The target is phosphopantetheine adenylyltransferase from Clostridia: MKVMLFPGTFDPFTRGHRDIARRASRLCDKLVVAVMENAAKTPLFTPEERVELIKLSLKNDGLENVEVVAWGGLLVDLYQQLGCCASVRGIRSESDFRYESEHALANRLLYSGYDAVLLPCRDDLSLISSSMVKEVGSYGGDISKMVPAEIIDLVKEKLLKGRN

The starting nanobody, numbered sequentially along its chain, is: EVQLVESGGGLVQPGGSLRLSCAASGRISSTGVMGWYRQAPGKGRELVAGIGLSGGNTGYADSVKGRFTISRDNAKNTLYLQMNSLRPEDTAVYYCAFRKIYTDDLTDDNYDYWGQGTLVTVSS

Predicted starting complex, target first:
């Protein structure tokens, strides 16, 4: 049984993340999408809210091998606990490749069984980020092409309330 | 915002020891890794040692295994690198870094923090 891990903050989950999750699910028997808690940032959504947004985002994709969890510990500990064969990471550029390569080396230094698979992002999704969603949406801009349709209203509502 | 400040570098004879310190200010994610990197003149940056912030896992580059020890004092929010049996090839600027171990989205901003470095010179 091949288990892959797709870790991220996902605050919020974007169309770019959805694309990677769909493609990664075809490469393994089970894909675990892990909401990583990041105490260094003030999140827009709680980890539990982010888990539910991801589940909603993927609801209509017909993916029967995807599980969504929250994790507050070290990535390699979750990876090892789940018996993962690889983690999935998206790349958009040469600088992303260098960054991800260095991160994979650091993780492998901590756990020798760690490995990463890098998926090139689609050209039409390469400019989308959680940060861009938050910036555009905080000014009332249109985020409908940035986040999965299933969560557009929930994300808009959260960002507009944050303006108060 | 995290700030990292290294100290403890200096001049030492081959076979000597030094202890590097990295004081961190601000909130550091439990899902991240802190580590020591070094860059010798004319060389690329090299990861030397890493420590996980939630589980305490440690790892070392082959070139320093058995000679260097990474450790952390949670109460002081400080990272240490004990360097023993130093060799001339260990001469470098040593950087403390906090790095995300994963990319959390396809286009998120760079989240890594780096110190300004401390010079270690090992001369015969």
């Amino acid at each position: 049984m091949k288990v892959m891990l797709f870790p991220g903050t996902f605050d919020p989950f974007t169309r770019g993340h959805r694309d990677i999750a769909r493609r990664a699910s075809r490469l393994c028997d089970k894909l675990v999408v892990a909401v990583m808690e990041n105490a260094a940032k003030t999140p827009l959504f709680t980890p539990e809210e982010r888990v539910e947004l991801i589940k909603l985002s993927l609801k209509n994709d017909g993916l029967e091998n995807v599980e969504v969890v929250a994790w507050g510990g070290l990535l390699v500990d979750l990876y090892q606990q789940l018996g993962c064969c690889a983690s999935v990471r998206g790349i958009r550029s040469e600088s992303d490749f260098r960054y991800e390569s260095e991160h994979a080396l650091a993780n492998r230094l901590l756990y020798s069984g760690y490995d990463a698979v890098l998926l090139p992002c689609r050209d039409d999704l390469s400019l989308i980020s959680s940060s861009m969603v938050k910036e555009v949406g905080s000014y009332g801009g249109d985020i409908s092409k940035m986040v999965p349709a299933e969560i557009i209203d929930l994300v808009k509502e959260k960002l507009l309330k944050g303006r108060n | 915002e995290v700030q990292l400040v290294e100290s403890g570098g200096g001049l030492v004879q081959p076979g000597g020891s030094l202890r590097l310190s990295c004081a961190a200010s601000g909130r550091i994610s439990s899902t991240g890794v802190m580590g020591w990197y070094r860059q010798a003149p004319g060389k690329g940056r090299e990861l030397v040692a890493g420590i996980g912030l939630s589980g305490g896992n440690t790892g070392y580059a082959d070139s320093v295994k058995g000679r260097f020890t990474i450790s952390r004092d949670n109460a002081k929010n400080t990272l240490y690198l004990q360097m023993n049996s130093l060799r001339p090839e260990d001469t470098a600027v040593y950087y403390c870094a906090f790095r995300k171990i994963y990319t959390d989205d396809l286009t998120d901003d760079n989240y890594d923090y780096w110190g300004q470095g401390t010079l270690v010179t090992v001369s015969s």

All structures and binding changes here come from a model's predictions for each variant, not from measurements.

## Trial 1: Three CDR3 aspartates

It would seem that swapping aspartate 104 to serine, aspartate 108 to glutamate and aspartate 112 to asparagine leaves predicted affinity lower. In the starting design, Asp104 rests against the target's Gly8 and Thr9, Asp108 bonds to its Lys41 and Ser131, and Asp112 meets its Tyr99. The variant cannot be placed reliably, and no single swap can be blamed. The starting design remains the template, the best design so far.

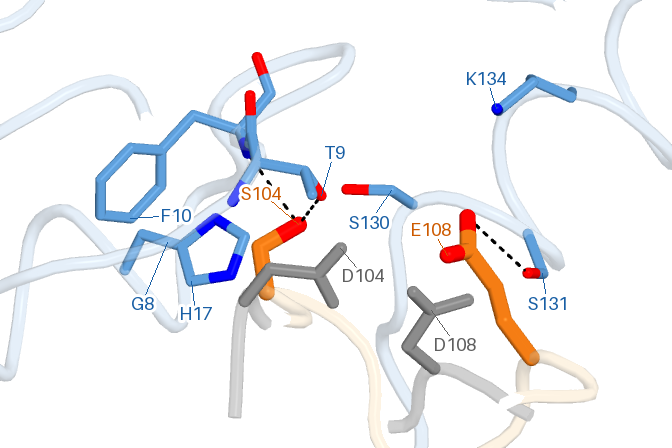
Aspartate 104 to serine and aspartate 108 to glutamate near the target's Gly8, Thr9 and Ser131, with old side chains gray, new ones orange and target residues blue. Dashes in these pictures mark polar contacts in a single prediction; the description keeps to bonds found in a majority of the models.

## Trial 2: Positions 106 and 107

Leucine 106 to glutamate with threonine 107 to tyrosine, versus the template: a tie in predicted binding. Position 107 trades a hydrogen bond to the target's Ser129 for packing against its Asp96, Tyr99 and Glu100, plus a bond to Glu100. Glu106 finds no lasting partner, and the binder's Arg27 and Ile101 lose hydrogen bonds, perhaps offsetting the gain. Neither swap is kept.

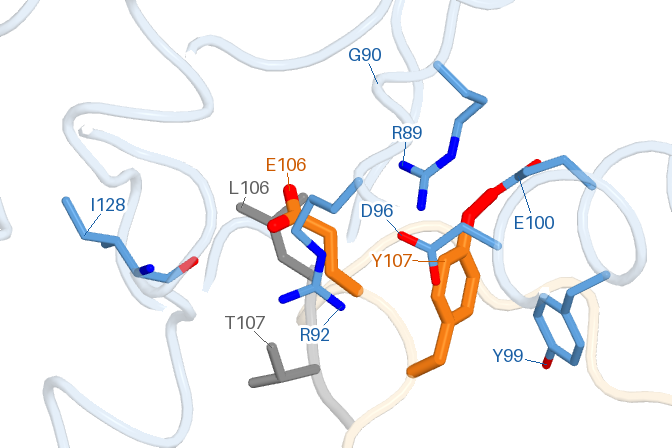
Threonine 107 to tyrosine and leucine 106 to glutamate near the target's Asp96, Tyr99 and Glu100, with the old binder overlaid on the new pose.

## Trial 3: Positions 57 and 111

Swapping asparagine 57 to tryptophan and tyrosine 111 to threonine is predicted to reduce affinity relative to the template. Asn57, in CDR2, lies against the target's Leu74 and Leu110 and hydrogen-bonds to its Asp77, while Tyr111 only grazes its Lys41. Tryptophan may be too bulky here, but there is no dependable structure to check. The template stands.

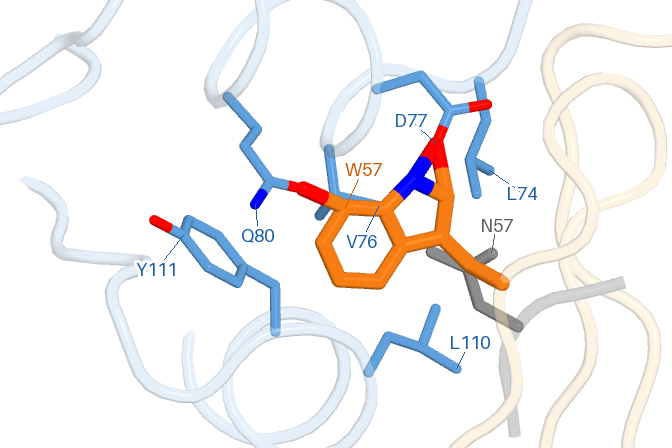
Asparagine 57 to tryptophan beside the target's Leu74, Asp77 and Leu110.

## Trial 4: Positions 53, 55 and 99

Seemingly, the variant with leucine 53 to tyrosine, glycine 55 to leucine and arginine 99 to lysine has lower predicted affinity than the template. Leu53 and Gly55 hardly reach the target, whereas Arg99 forms a salt bridge with its Glu102. The shorter lysine might weaken that pairing, or the larger CDR2 residues might crowd the surface; the uncertain pose cannot settle this. All three are dropped.

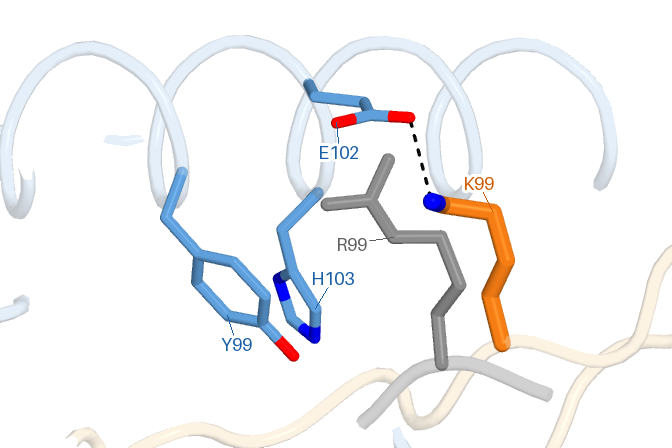
Arginine 99 to lysine near the target's Tyr99, Glu102 and His103.

## Trial 5: Two CDR3 tyrosines

Following the swaps of tyrosine 102 to histidine and tyrosine 111 to leucine, the complex shows about the same predicted binding. His102 keeps contact with the target's Met36 but not its Gly8, and Leu111 reaches its Tyr99. Hydrogen bonding to the target's Ser131 passes from the binder's Asp108 to Asp105. These exchanges appear to balance, and the template stays.

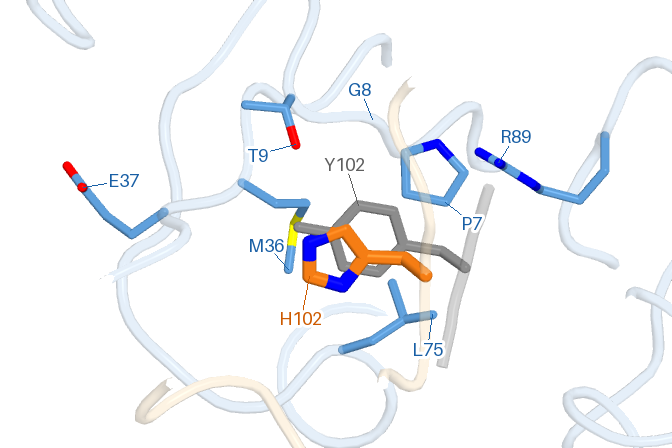
Tyrosine 102 to histidine near the target's Gly8, Met36 and Leu75.

## Trial 6: Positions 27 and 52

It would seem that arginine 27 to leucine, together with glycine 52 to leucine, leaves modelled affinity lower. Arg27 hydrogen-bonds to the backbone of the target's Ala39, which a leucine side chain cannot do. Gly52 sits by the target's Leu74 and Leu110, where room may be scarce. Without a trustworthy pose, either explanation is tentative. Both swaps are discarded.

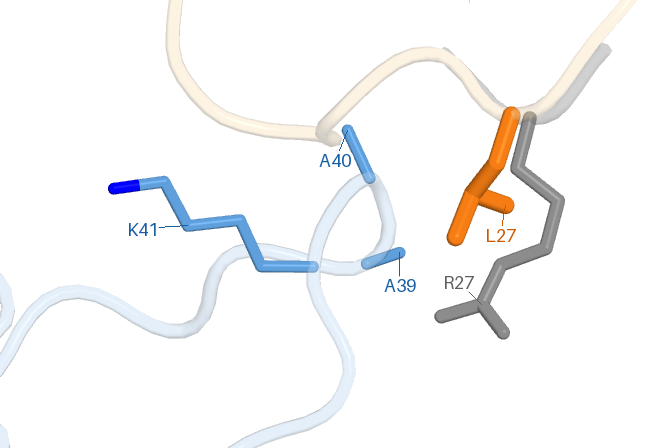
Arginine 27 to leucine near the target's Ala39, Ala40 and Lys41, with the variant overlaid on the earlier pose.

## Trial 7: Positions 52, 104 and 111

Glycine 52 to alanine, aspartate 104 to glutamate and tyrosine 111 to lysine, versus the template: the predicted advantage goes to the template, which stays. The variant's placement is unclear. A longer acid might fit poorly against the target's Gly8 and Thr9, or Lys111 might repel its Lys41. Enlarging Gly52 has now twice accompanied a loss, though never alone.

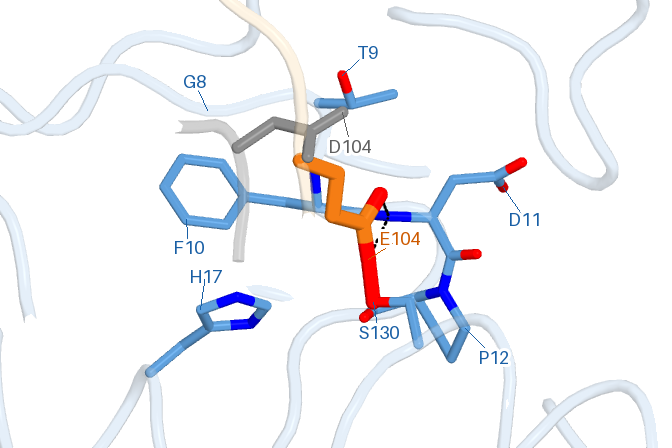
Aspartate 104 to glutamate near the target's Gly8, Thr9 and His17.

## Trial 8: Position 101

Isoleucine 101 to tyrosine is predicted to roughly preserve the template's affinity. Ile101 contacts the target's Leu75 and uses its own backbone to bond to the target's His103. Tyrosine instead lies against the target's Asn107 and hydrogen-bonds to it, apparently an even trade. The swap is not adopted.

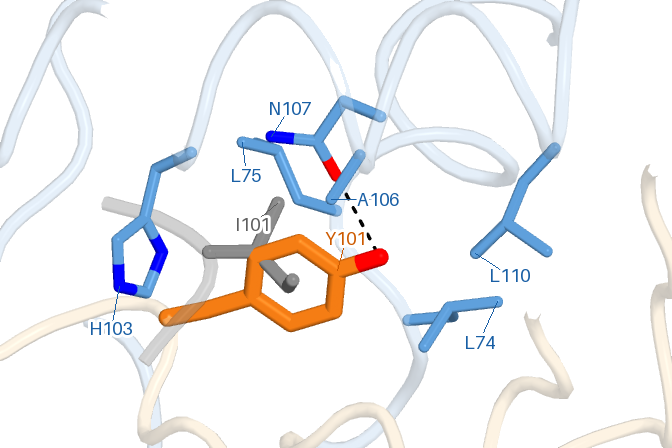
Isoleucine 101 to tyrosine among the target's Leu75, His103 and Asn107.

## Trial 9: Position 54

Seemingly, the serine 54 to glycine variant has much the same computed affinity as the template. Ser54 touches the target's Gly73 and bonds to the backbone of its Leu74. Glycine gives up both, suggesting that they contribute little overall. The template is unchanged.

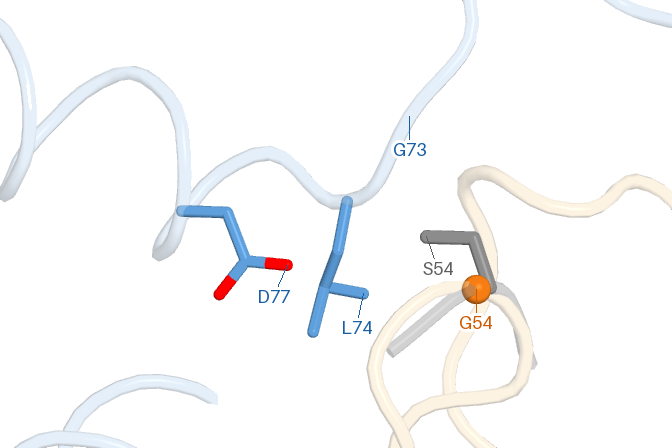
Serine 54 to glycine beside the target's Gly73, Leu74 and Asp77.

## Trial 10: Positions 50 and 111

Following the swaps of glycine 50 to leucine and tyrosine 111 to threonine, the complex shows improved predicted binding. Gly50 scarcely reaches the target, but Leu50 covers a nonpolar helical patch formed by its Ala106, Leu109 and Leu110. The binder's Leu47 loses the target's Ala106, and Ile101 loses its Leu75.

Thr111 holds no stable contact, so burying the patch is the likelier cause, though neither swap is isolated. Tolerance of Thr111 here also casts suspicion on the tryptophan in trial 3. This variant becomes the template.

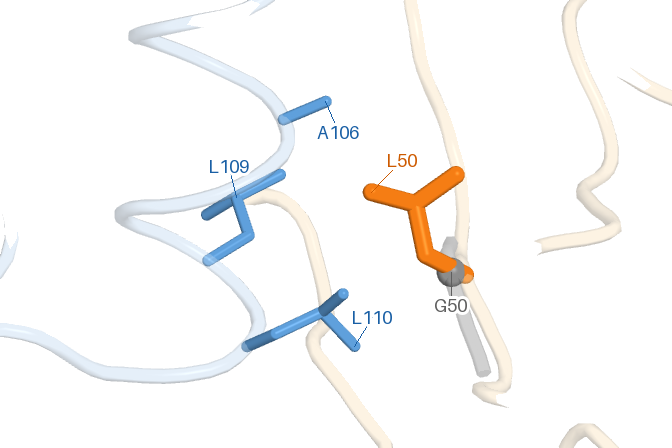
Glycine 50 to leucine against the target's Ala106, Leu109 and Leu110.

## Trial 11: Position 107

It would seem that threonine 107 to alanine leaves predicted affinity about where it was. In the current template, Thr107 leans on the target's Arg92, which the smaller alanine only brushes. That packing appears dispensable, and the template stays.

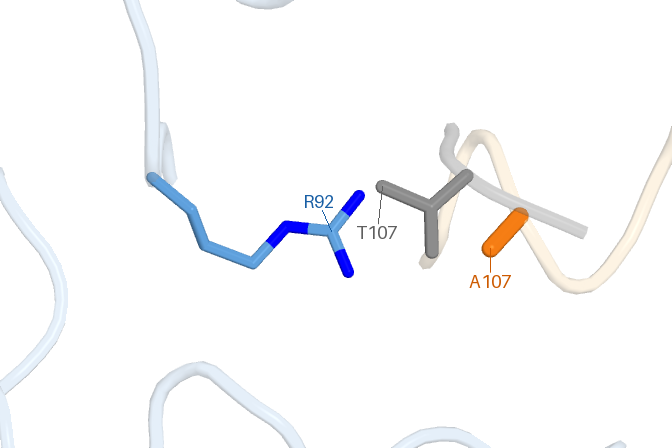
Threonine 107 to alanine beside the target's Arg92.

## Trial 12: Position 105

Aspartate 105 to asparagine versus the template: advantage to the variant in predicted binding. Asp105 hydrogen-bonds to the target's Ser130, whereas Asn105 settles against its Arg89 and bonds to its Gly90 backbone and Glu100. An amide can donate hydrogen bonds that a charged aspartate cannot, and escapes repulsion by glutamate, which plausibly opens this site.

The pose also shifts. The binder's Ser29, Phe98 and Ile101 gain contacts with the target's Glu37, Ala39 and Tyr99, respectively, while the binder's Arg99, Tyr102 and Leu106 lose some packing. This single swap earns the credit and joins the template.

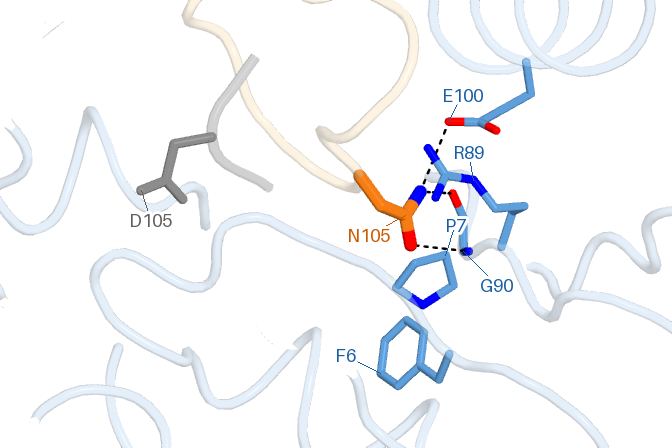
Aspartate 105 to asparagine near the target's Arg89, Gly90 and Glu100, with the old binder overlaid on the new pose.

## Trial 13: Positions 57, 101 and 111

Swapping asparagine 57 to arginine, isoleucine 101 to tyrosine and threonine 111 to tyrosine is predicted to enhance affinity over the template. Arg57 turns the hydrogen bond with the target's Asp77 into a salt bridge, stretches across its Leu74, Val76 and Leu110, and bonds to its Gln80 and Leu110 backbone.

Tyr101 retains the target's Tyr99 and His103 but loses its Glu102, and Tyr111 has no steady partner. The contacts point to arginine, without separating its effect from the others. All three swaps enter the template.

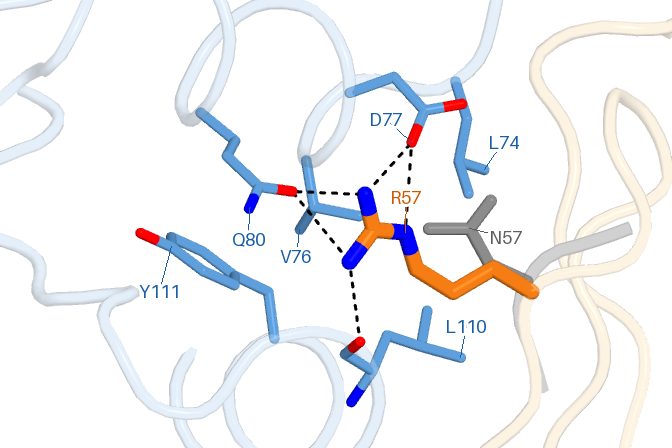
Asparagine 57 to arginine among the target's Leu74, Val76, Asp77, Gln80 and Leu110.

## Trial 14: Positions 57 and 104

Seemingly, the variant with arginine 57 to lysine and aspartate 104 to serine has about the template's predicted affinity. Lys57 keeps arginine's contacts except the backbone bond, suggesting that length and positive charge are what matter. Ser104 lets go of the target's Thr9, and the binder's residues 105 to 107 lose some contacts while its Ser29, Thr31 and Tyr101 gain others. Asp104 thus looks replaceable in this setting. Neither swap is kept.

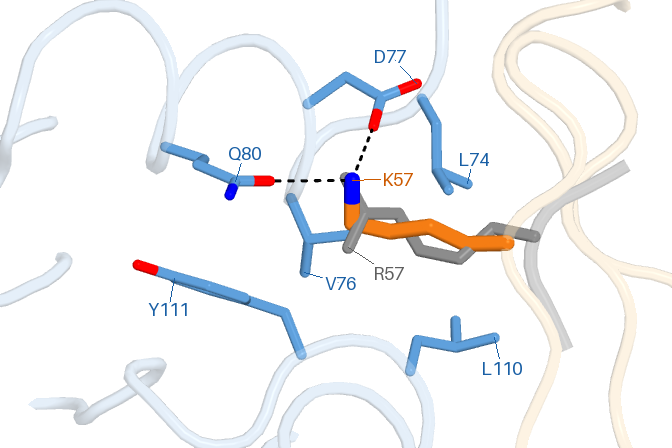
Arginine 57 to lysine near the target's Asp77, Gln80 and Leu110.

## Trial 15: Positions 31, 50 and 102

Following the swaps of threonine 31 to asparagine, leucine 50 to proline and tyrosine 102 to leucine, the complex shows improved modelled binding. Asn31 keeps the bond to the target's Glu37 backbone with less packing, and Pro50 covers the same patch as leucine. Where the template's Tyr102 only skims the surface, Leu102 nestles against the target's Leu75 and His103, perhaps because a compact nonpolar side chain fits better. The binder's Arg27 and Leu47 also gain packing. The swaps share the credit and are carried forward.

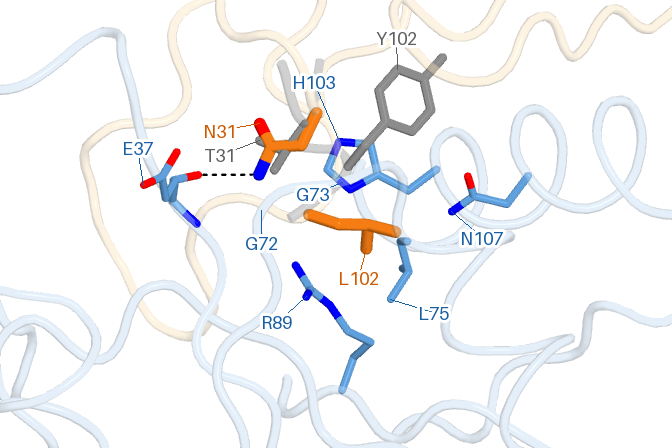
Tyrosine 102 to leucine and threonine 31 to asparagine near the target's Glu37, Gly73, Leu75 and His103.

## What the predictions favor

The best design overall is the trial 15 variant: EVQLVESGGGLVQPGGSLRLSCAASGRISSNGVMGWYRQAPGKGRELVAPIGLSGGRTGYADSVKGRFTISRDNAKNTLYLQMNSLRPEDTAVYYCAFRKYLTDNLTDDNYDYWGQGTLVTVSS

It differs from the start by Asn31, Pro50, Arg57, Tyr101, Leu102 and Asn105. Its predicted binding is far better, and its interface is modelled with confidence.

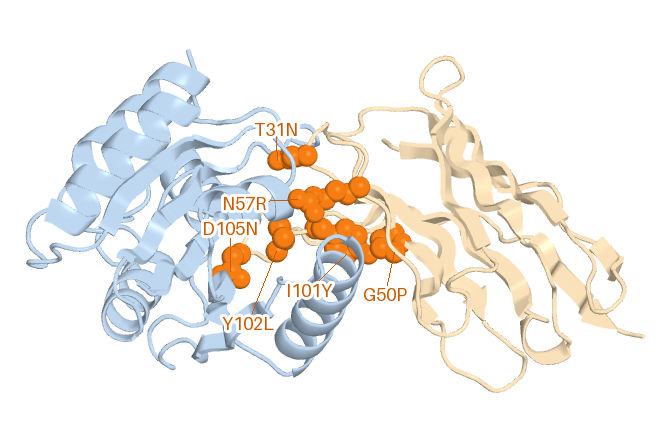
The whole final complex, with the target pale blue, the binder pale orange and side chains that differ from the start as orange spheres.

The clearest predicted preference is for a neutral amide over an acid at binder position 105, facing the target's Gly90 and Glu100. Combined swaps suggest three more: a nonpolar residue at 50 for the target's Ala106, Leu109 and Leu110; a long, positive side chain at 57 for its Asp77 and the surrounding nonpolar surface; and leucine at 102 for its Leu75 and His103.

Around these, the final model uses Arg27 and Asn31 to bond to the target's backbone, and Leu106 to pack against its His17 and Ile91. Complementary charges add to the interface: Arg99 pairs with the target's Glu102, Asp104 and Asp109 with its Lys41, and Asp108 with its Arg92. The side chains at binder positions 54, 101, 107 and 111 appear more forgiving.

The predictions argue against tryptophan at 57, enlarging Gly52, replacing Arg27 or Arg99, adding bulk at 53 and 55, and changing several CDR3 aspartates at once. Each of these cautions comes from a group of swaps with an uncertain pose, so it marks a risk without establishing a cause.